# Nanobody replacements against a gammaproteobacterial glutaredoxin

The target is a glutaredoxin from Gammaproteobacteria, a member of a family of small thiol redox proteins.

Target sequence: MSEIIIYAKDYCPYCKTAKALMKSLNWQFHEIDVTHNATAFAEMVSLSQRKTVPQIFIKGEHIGGCDDFKAYLKQRGALSVSGDE

Starting nanobody: QVQLVESGGGSVQAGGSLRLSCAASGNISSINTMGWFRQAPGKEREGVAALILSSGSTYYADSVKGRFTVSLDNAKNTVYLQMNSLKPEDTALYYCAASRMGIVALLENEKFADYWGQGTQVTVSA

Predicted complex (target, then binder):
């Protein structure tokens, strides 16, 4: 499975949606909580150039937020990370 | 492919200094963070210091703050770890690591280290 990082905040509905999609695909991901961690928030901003959550990275590539992740999945047939398209 | 080669390890008495080097070669354009980890016998590998290549921002473990300095030579694609006021508890195998992610990601889970060196031994005698 691809190395996936999600920067997220507590109580963020879009963050919950993105993680639920990853879990439904049986994808492993690493969550970095930026709610009370200024260093982690600054890292997210530096790598993504965005101040909103979630921000998702796959194999080091910035995918974007929840809507970008849904578009990514749609483009790849929801399971295209496996190369089945 | 990125290759990391550490050097500069050795034996020193407590209070002494050593400077470790980590030369990076290959396709390094995707690397955002380089850092140093260490593993003492019978212990888990732990993060020591790291540097974000684009900004020069640094991180140090509490156990080494004020004694260790990480720096970058962009022209040589080399990261240094200057270790001063060495203690016997600093004895370990020191590894260079490189990551496409940031310092927080790398230090929270070493699986996000995309590349590792082979390690260089540092031994500090009392």
């Amino acid at each position: 499975m691809s190395e996936i990082i999600i920067y997220a905040k507590d109580y963020c509905p879009y963050c919950k949606t993105a993680k639920a999609l990853m879990k439904s695909l049986n994808w492993q991901f690493h969550e970095i909580d930026v709610t009370h961690n200024a260093t982690a928030f600054a890292e997210m901003v530096s790598l993504s150039q965005r101040k909103t959550v979630p921000q998702i990275f796959i194999k080091g590539e910035h995918i974007g937020g929840c809507d970008d992740f849904k578009a990514y999945l749609k483009q790849r047939g929801a399971l295209s990370v496996s190369g089945d398209e | 492919q990125v290759q990391l080669v550490e050097s500069g390890g050795g034996s020193v008495q407590a209070g002494g200094s050593l400077r470790l080097s980590c030369a990076a070669s290959g396709n390094i354009s995707s690397i955002n963070t380089m850092g140093w980890f260490r593993q003492a016998p019978g212990k888990e590998r732990e993060g020591v210091a790291a540097l974000i290549l684009s900004s020069g921002s640094t991180y140090y473990a509490d156990s080494v703050k004020g004694r260790f300095t990480v720096s970058l030579d962009n022209a040589k694609n080399t990261v240094y770890l200057q270790m001063n006021s060495l203690k016997p508890e600093d004895t370990a195998l020191y590894y260079c690591a490189a990551s496409r992610m940031g310092i927080v990601a790398l230090l929270e889970n070493e699986k996000f280290a995309d590349y590792w060196g082979q390690g260089t031994q540092v031994t500090v005698s009392a």

The site spans strand residues I5, Y7, H30, I32 and F57, helix residues T39, A40, E43 and L47, and loop residues E3, K59 and G60. The starting nanobody reaches it mainly through CDR3. Both chains are numbered sequentially, without an antibody numbering scheme.

All structures and binding effects here are computed, and none comes from experiment. Each mutant is compared with the baseline, the best design up to that point.

## V104A and N109G

Together, V104A and N109G in CDR3 are predicted to weaken binding. The binder's V104 packs against target I32, T39, A40 and E43, while N109 only grazes target H30. The mutant has no reliable pose. Lost valine packing is a plausible cause, but glycine could also loosen the loop. The starting design remains the baseline.

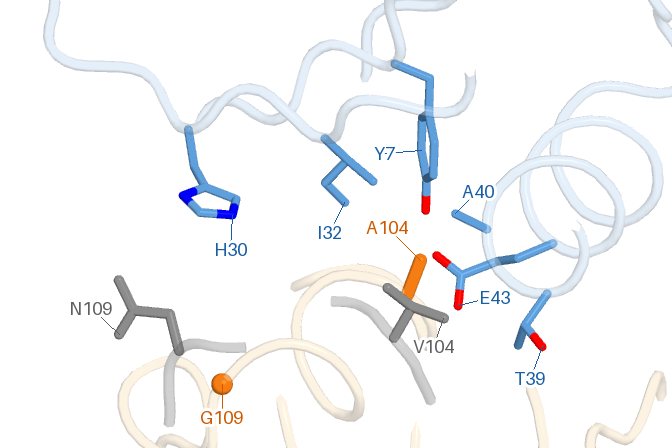
V104A and N109G near target H30, I32, T39, A40 and E43, with old side chains gray, new ones orange and target residues blue. Each close-up shows one of several predicted models, with close polar atoms joined by dashes; the text goes by what most predictions agree on, which may be fewer bonds.

## E108Q and N109Y

This CDR3 pair comes out ahead of the baseline in the predictions. Q108 gives up the glutamate's hydrogen bond to target H30, but Y109 packs on that histidine and hydrogen-bonds to the target's E31 backbone. Binder K111 also settles against H30. The ring's broader surface may outweigh the lost bond, though neither replacement is isolated. Both are carried forward.

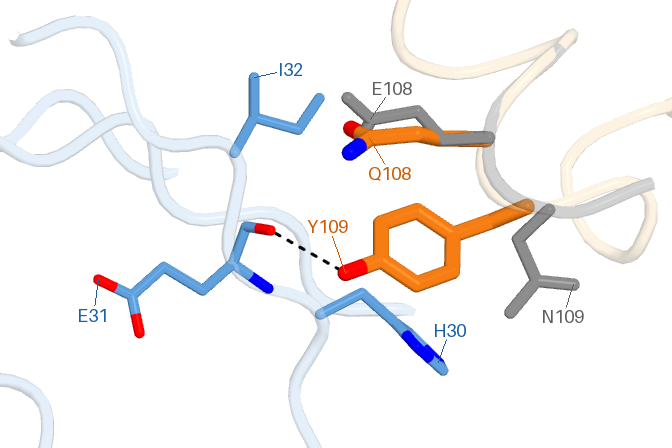
E108Q and N109Y beside target H30, E31 and I32.

## Y109N and F112L

When Y109N and F112L enter the baseline, predicted binding declines sharply. They remove CDR3 rings that cover target H30 and, in the case of F112, E3 and I5. No dependable pose remains, perhaps because too much strand coverage goes at once. Neither is kept.

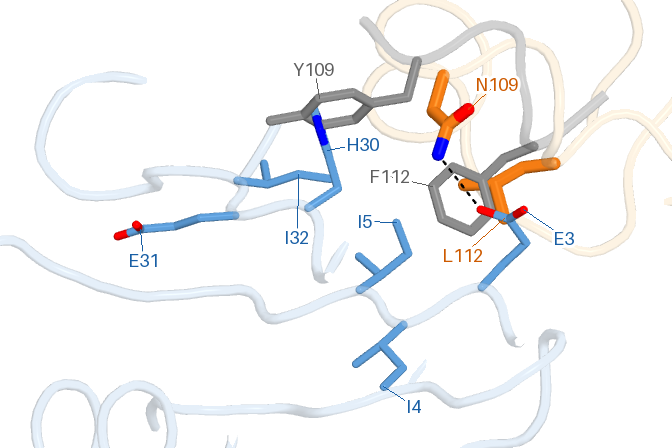
Y109N and F112L near target E3, I5, H30 and E31.

## S30N

The bottom line on S30N is improved predicted binding. Neither serine nor asparagine at this CDR1 position makes steady contact with the target, so the contacts do not explain the gain. N30 joins the baseline.

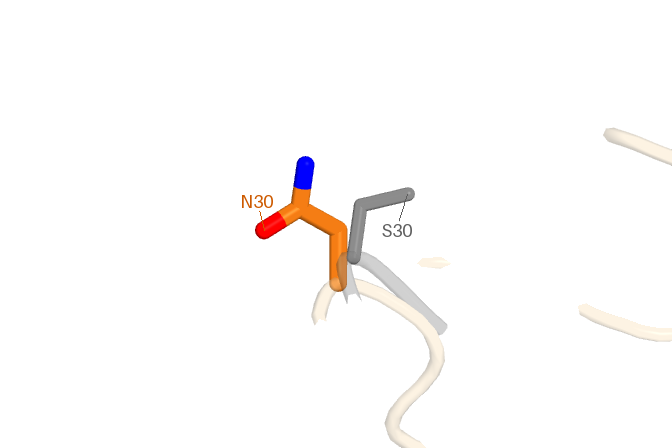
S30N, with no target residue close enough to draw.

## K111W

Introduced into the binder, K111W gives a predicted affinity that is badly compromised. The CDR3 lysine rests on target H30, whereas the tryptophan mutant cannot be placed with confidence. A rigid indole may be hard to fit in the loop as it stands, next to F112. The baseline keeps K111.

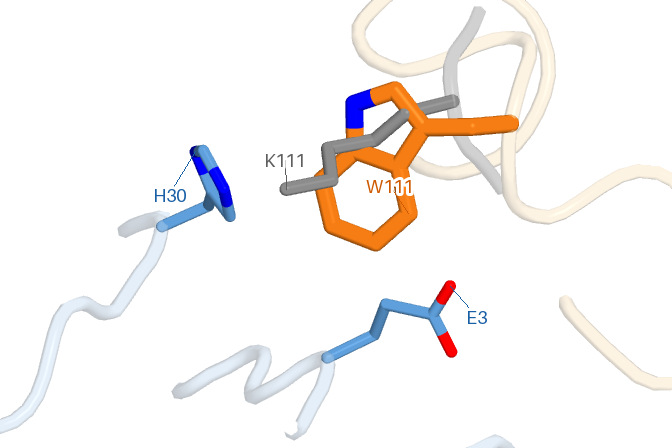
K111W beside target E3 and H30.

## V104A and K111A

If we introduce V104A and K111A, the model gives much looser binding. Both shorten CDR3 side chains, trimming away surface that meets target I32 and the helix at 104, and H30 at 111. The pose becomes uncertain. V104A has again accompanied a loss, but with a second replacement that could share the blame. Both are dropped.

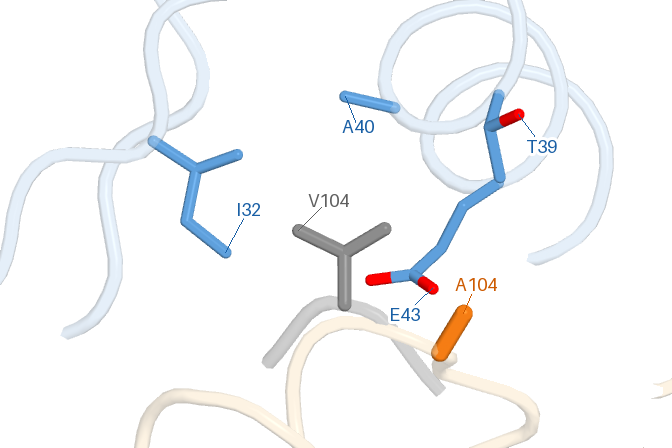
V104A laid onto the earlier design's pose, with target I32, T39, A40 and E43.

## N32K

N32K in CDR1 is predicted to weaken binding greatly. The binder's asparagine only brushes target L47, and the lysine mutant has no convincing pose. So light a contact does not account for so large an effect. The baseline is unchanged.

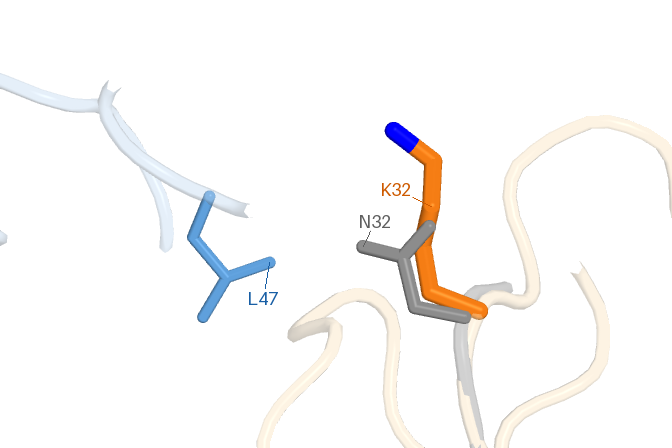
N32K laid onto the earlier design's pose, near target L47.

## F112T

If tested, F112T is expected to finish ahead of the baseline. The CDR3 phenylalanine spans target E3, I5 and H30, while the small, branched threonine packs only on I5. Binder Q108 now packs on and hydrogen-bonds to target H30, and binder M101 reaches G60. Meanwhile, Y109 lets go of target E31 and K111 leaves H30. Removing bulk seems to let the loop reseat. T112 is adopted.

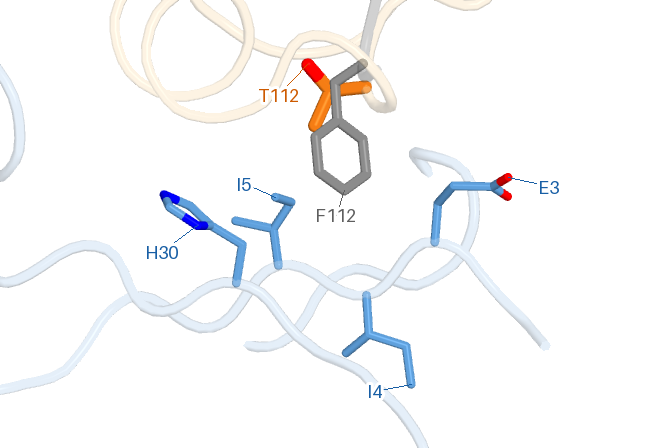
F112T beside target E3, I4, I5 and H30.

## G102P and I103L

With G102P and I103L added to the baseline, modelled binding falls steeply. In CDR3, G102 sits lightly against target E43 and L47, and the I103 backbone hydrogen-bonds to E43. No trustworthy pose survives. Restricting or reshaping this stretch could misalign its backbone, though the pair does not show which replacement matters. Neither is retained.

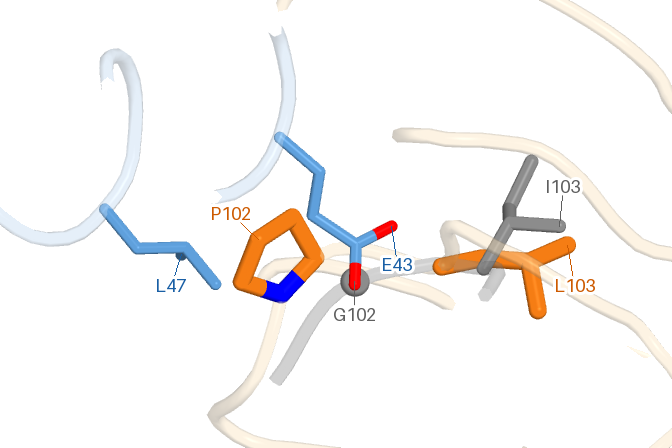
G102P and I103L laid onto the earlier design's pose, near target E43 and L47.

## R100I and I103V

The verdict on this CDR3 pair is far poorer predicted binding. I100 packs on target G60 but lacks the arginine's hydrogen bond to the K59 backbone. V103 keeps the backbone bond to target E43 and adds packing there. Binder Y109 regains its bond to target E31 and touches I32, but M101 loses target Y7 and Q108 loses H30. Isoleucine may suit the polar loop edge poorly, although the changes are too widespread to assign a cause. The baseline stands.

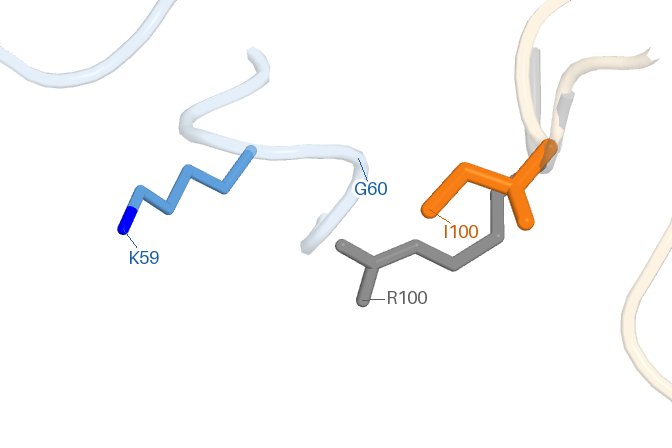
R100I beside target K59 and G60.

## I103R

On its own, I103R leaves predicted affinity severely reduced. The binder's isoleucine bonds to target E43 through its backbone. Arginine might seem a natural partner for that glutamate, yet the mutant has no reliable pose. Its length and charge may disturb the seating of CDR3. I103 stays.

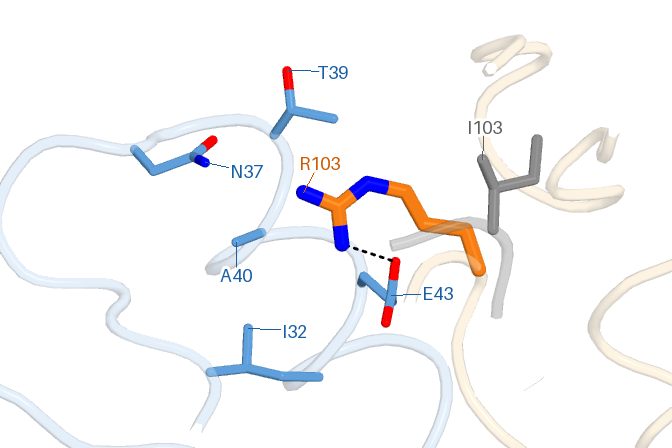
I103R near target I32, N37, T39, A40 and E43.

## G102P

If we introduce G102P alone, we see much looser binding in the model. The binder's glycine scarcely touches target E43 and L47, yet the pose is lost again, so I103L is not needed for the earlier decline. Proline probably forbids a backbone shape that CDR3 needs beside the helix. G102 stays.

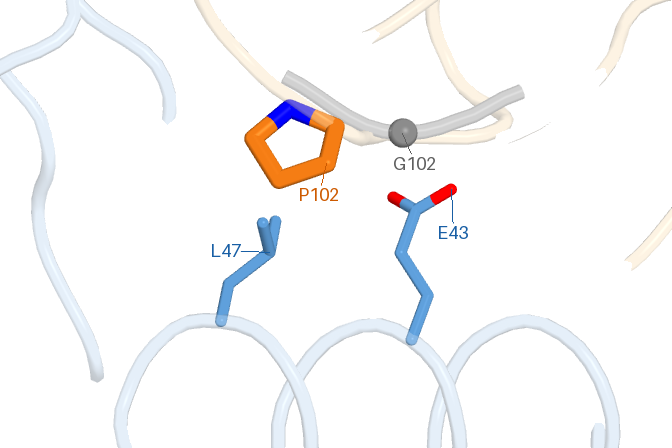
G102P near target E43 and L47.

## R100S and G102Q

R100S with G102Q is predicted to weaken binding substantially. Serine lacks the reach of the arginine that bonds to the target's K59 backbone, and glutamine adds bulk near target E43 and L47. Either CDR3 change could explain why no clear pose emerges. Both are discarded.

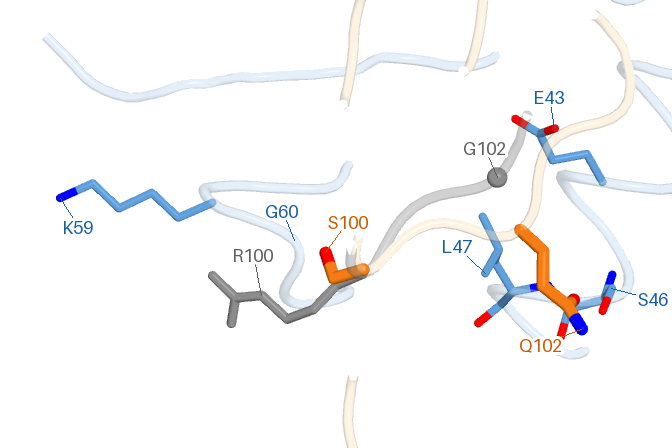
R100S and G102Q laid onto the earlier design's pose, with target E43, L47, K59 and G60.

## Y109F

Y109F is expected to land far behind the baseline. The CDR3 tyrosine packs on target I5 and H30, and removing just its hydroxyl leaves the pose unresolved. That suggests the hydroxyl matters, but this baseline lacks the hydrogen bond to target E31, so the contacts do not show why. Y109 is retained.

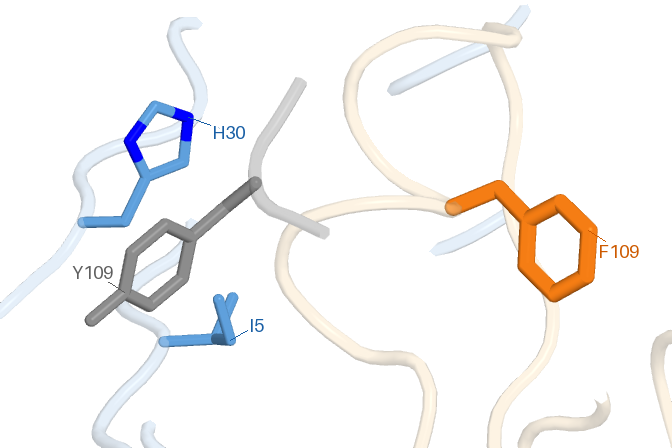
Y109F laid onto the earlier design's pose, beside target I5 and H30.

## N32L and K111W

When N32L and K111W go into the baseline, predicted binding improves. In CDR1, leucine grazes target L47 just as asparagine does. In CDR3, a lysine that barely reaches target M1 and E3 becomes a tryptophan lying across E3, I4, I5 and H30. Binder Y109 recovers its bond to target E31 and packs on E31 and I32. M101 loses target Y7 and G60, and Q108 loses its bond to H30.

K111W fares badly next to F112, so the smaller T112 may have made room for it, though a contribution from N32L cannot be excluded. Both replacements are carried forward.

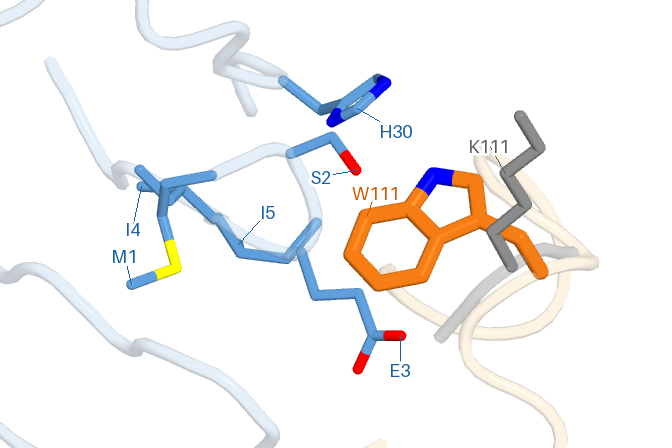
K111W beside target E3, I4, I5 and H30.

## L32M and Y109H

The bottom line on L32M and Y109H is much poorer predicted binding. M32 in CDR1 packs more fully on target L47. H109 in CDR3 still meets target I5, H30 and I32, but loses both the packing and the hydrogen bond at E31. The shorter ring is the likelier cause, although it is not isolated. Neither is kept.

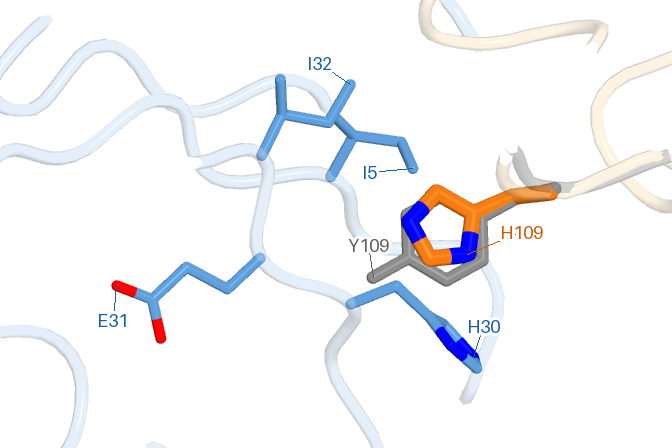
Y109H beside target I5, H30, E31 and I32.

## L32K and I52D

Introduced together, L32K and I52D give a higher predicted affinity. K32 in CDR1 packs on target L47, presumably through its aliphatic stem. Position 52 in CDR2 has no steady target contact before or after. Since lysine at 32 is unfavorable in an earlier baseline, its effect seems to depend on D52 or the intervening replacements. The pair is adopted.

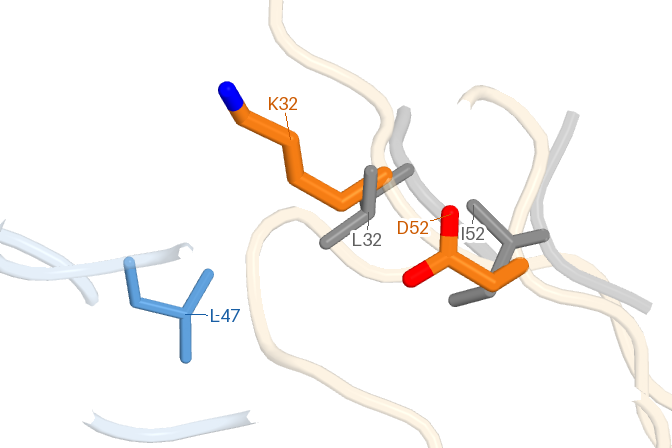
L32K and I52D, with target L47.

## The resulting design

This mutant is the best overall, with a confidently modelled interface and predicted binding far better than at the start. It carries S30N, N32K, I52D, E108Q, N109Y, K111W and F112T.

Final sequence: QVQLVESGGGSVQAGGSLRLSCAASGNISNIKTMGWFRQAPGKEREGVAALDLSSGSTYYADSVKGRFTVSLDNAKNTVYLQMNSLKPEDTALYYCAASRMGIVALLQYEWTADYWGQGTQVTVSA

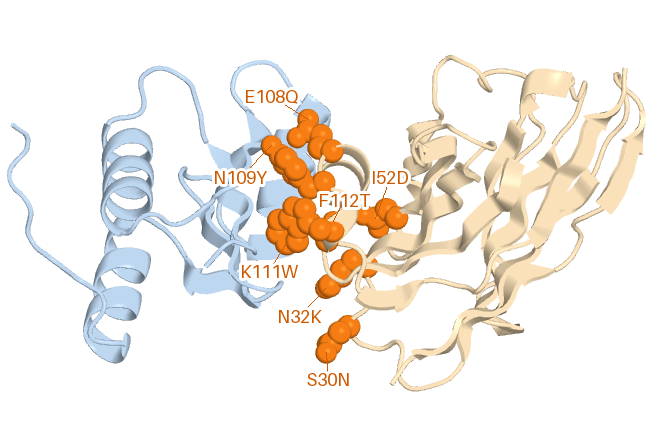
The final complex, with the target pale blue, the binder pale orange and side chains that differ from the start as orange spheres.

## What this target wants

At the helix, the predictions favor a CDR3 whose backbone at 103 to 105 hydrogen-bonds to target E43. They favor keeping glycine at 102, isoleucine at 103 and the compact, hydrophobic V104 against target I32, T39 and A40, though V104 is never changed alone.

On the strands, they favor tyrosine at binder 109, covering target I5 and H30 to I32, and tryptophan at 111 paired with a small threonine at 112. Binder M101 supplies hydrophobic packing on target I5 and F57. At the edges, R100 rests on target G60 and K32 on L47, both long side chains with nonpolar stems.

The predictions disfavor proline at binder 102, arginine at 103, phenylalanine at 109 and tryptophan at 111 beside F112. Every paired change that shrinks 100, 104 or 109 also loses ground. Positions 32 and 111 appear to depend on context, so a replacement disfavored there deserves another look once the rest of the binder has changed.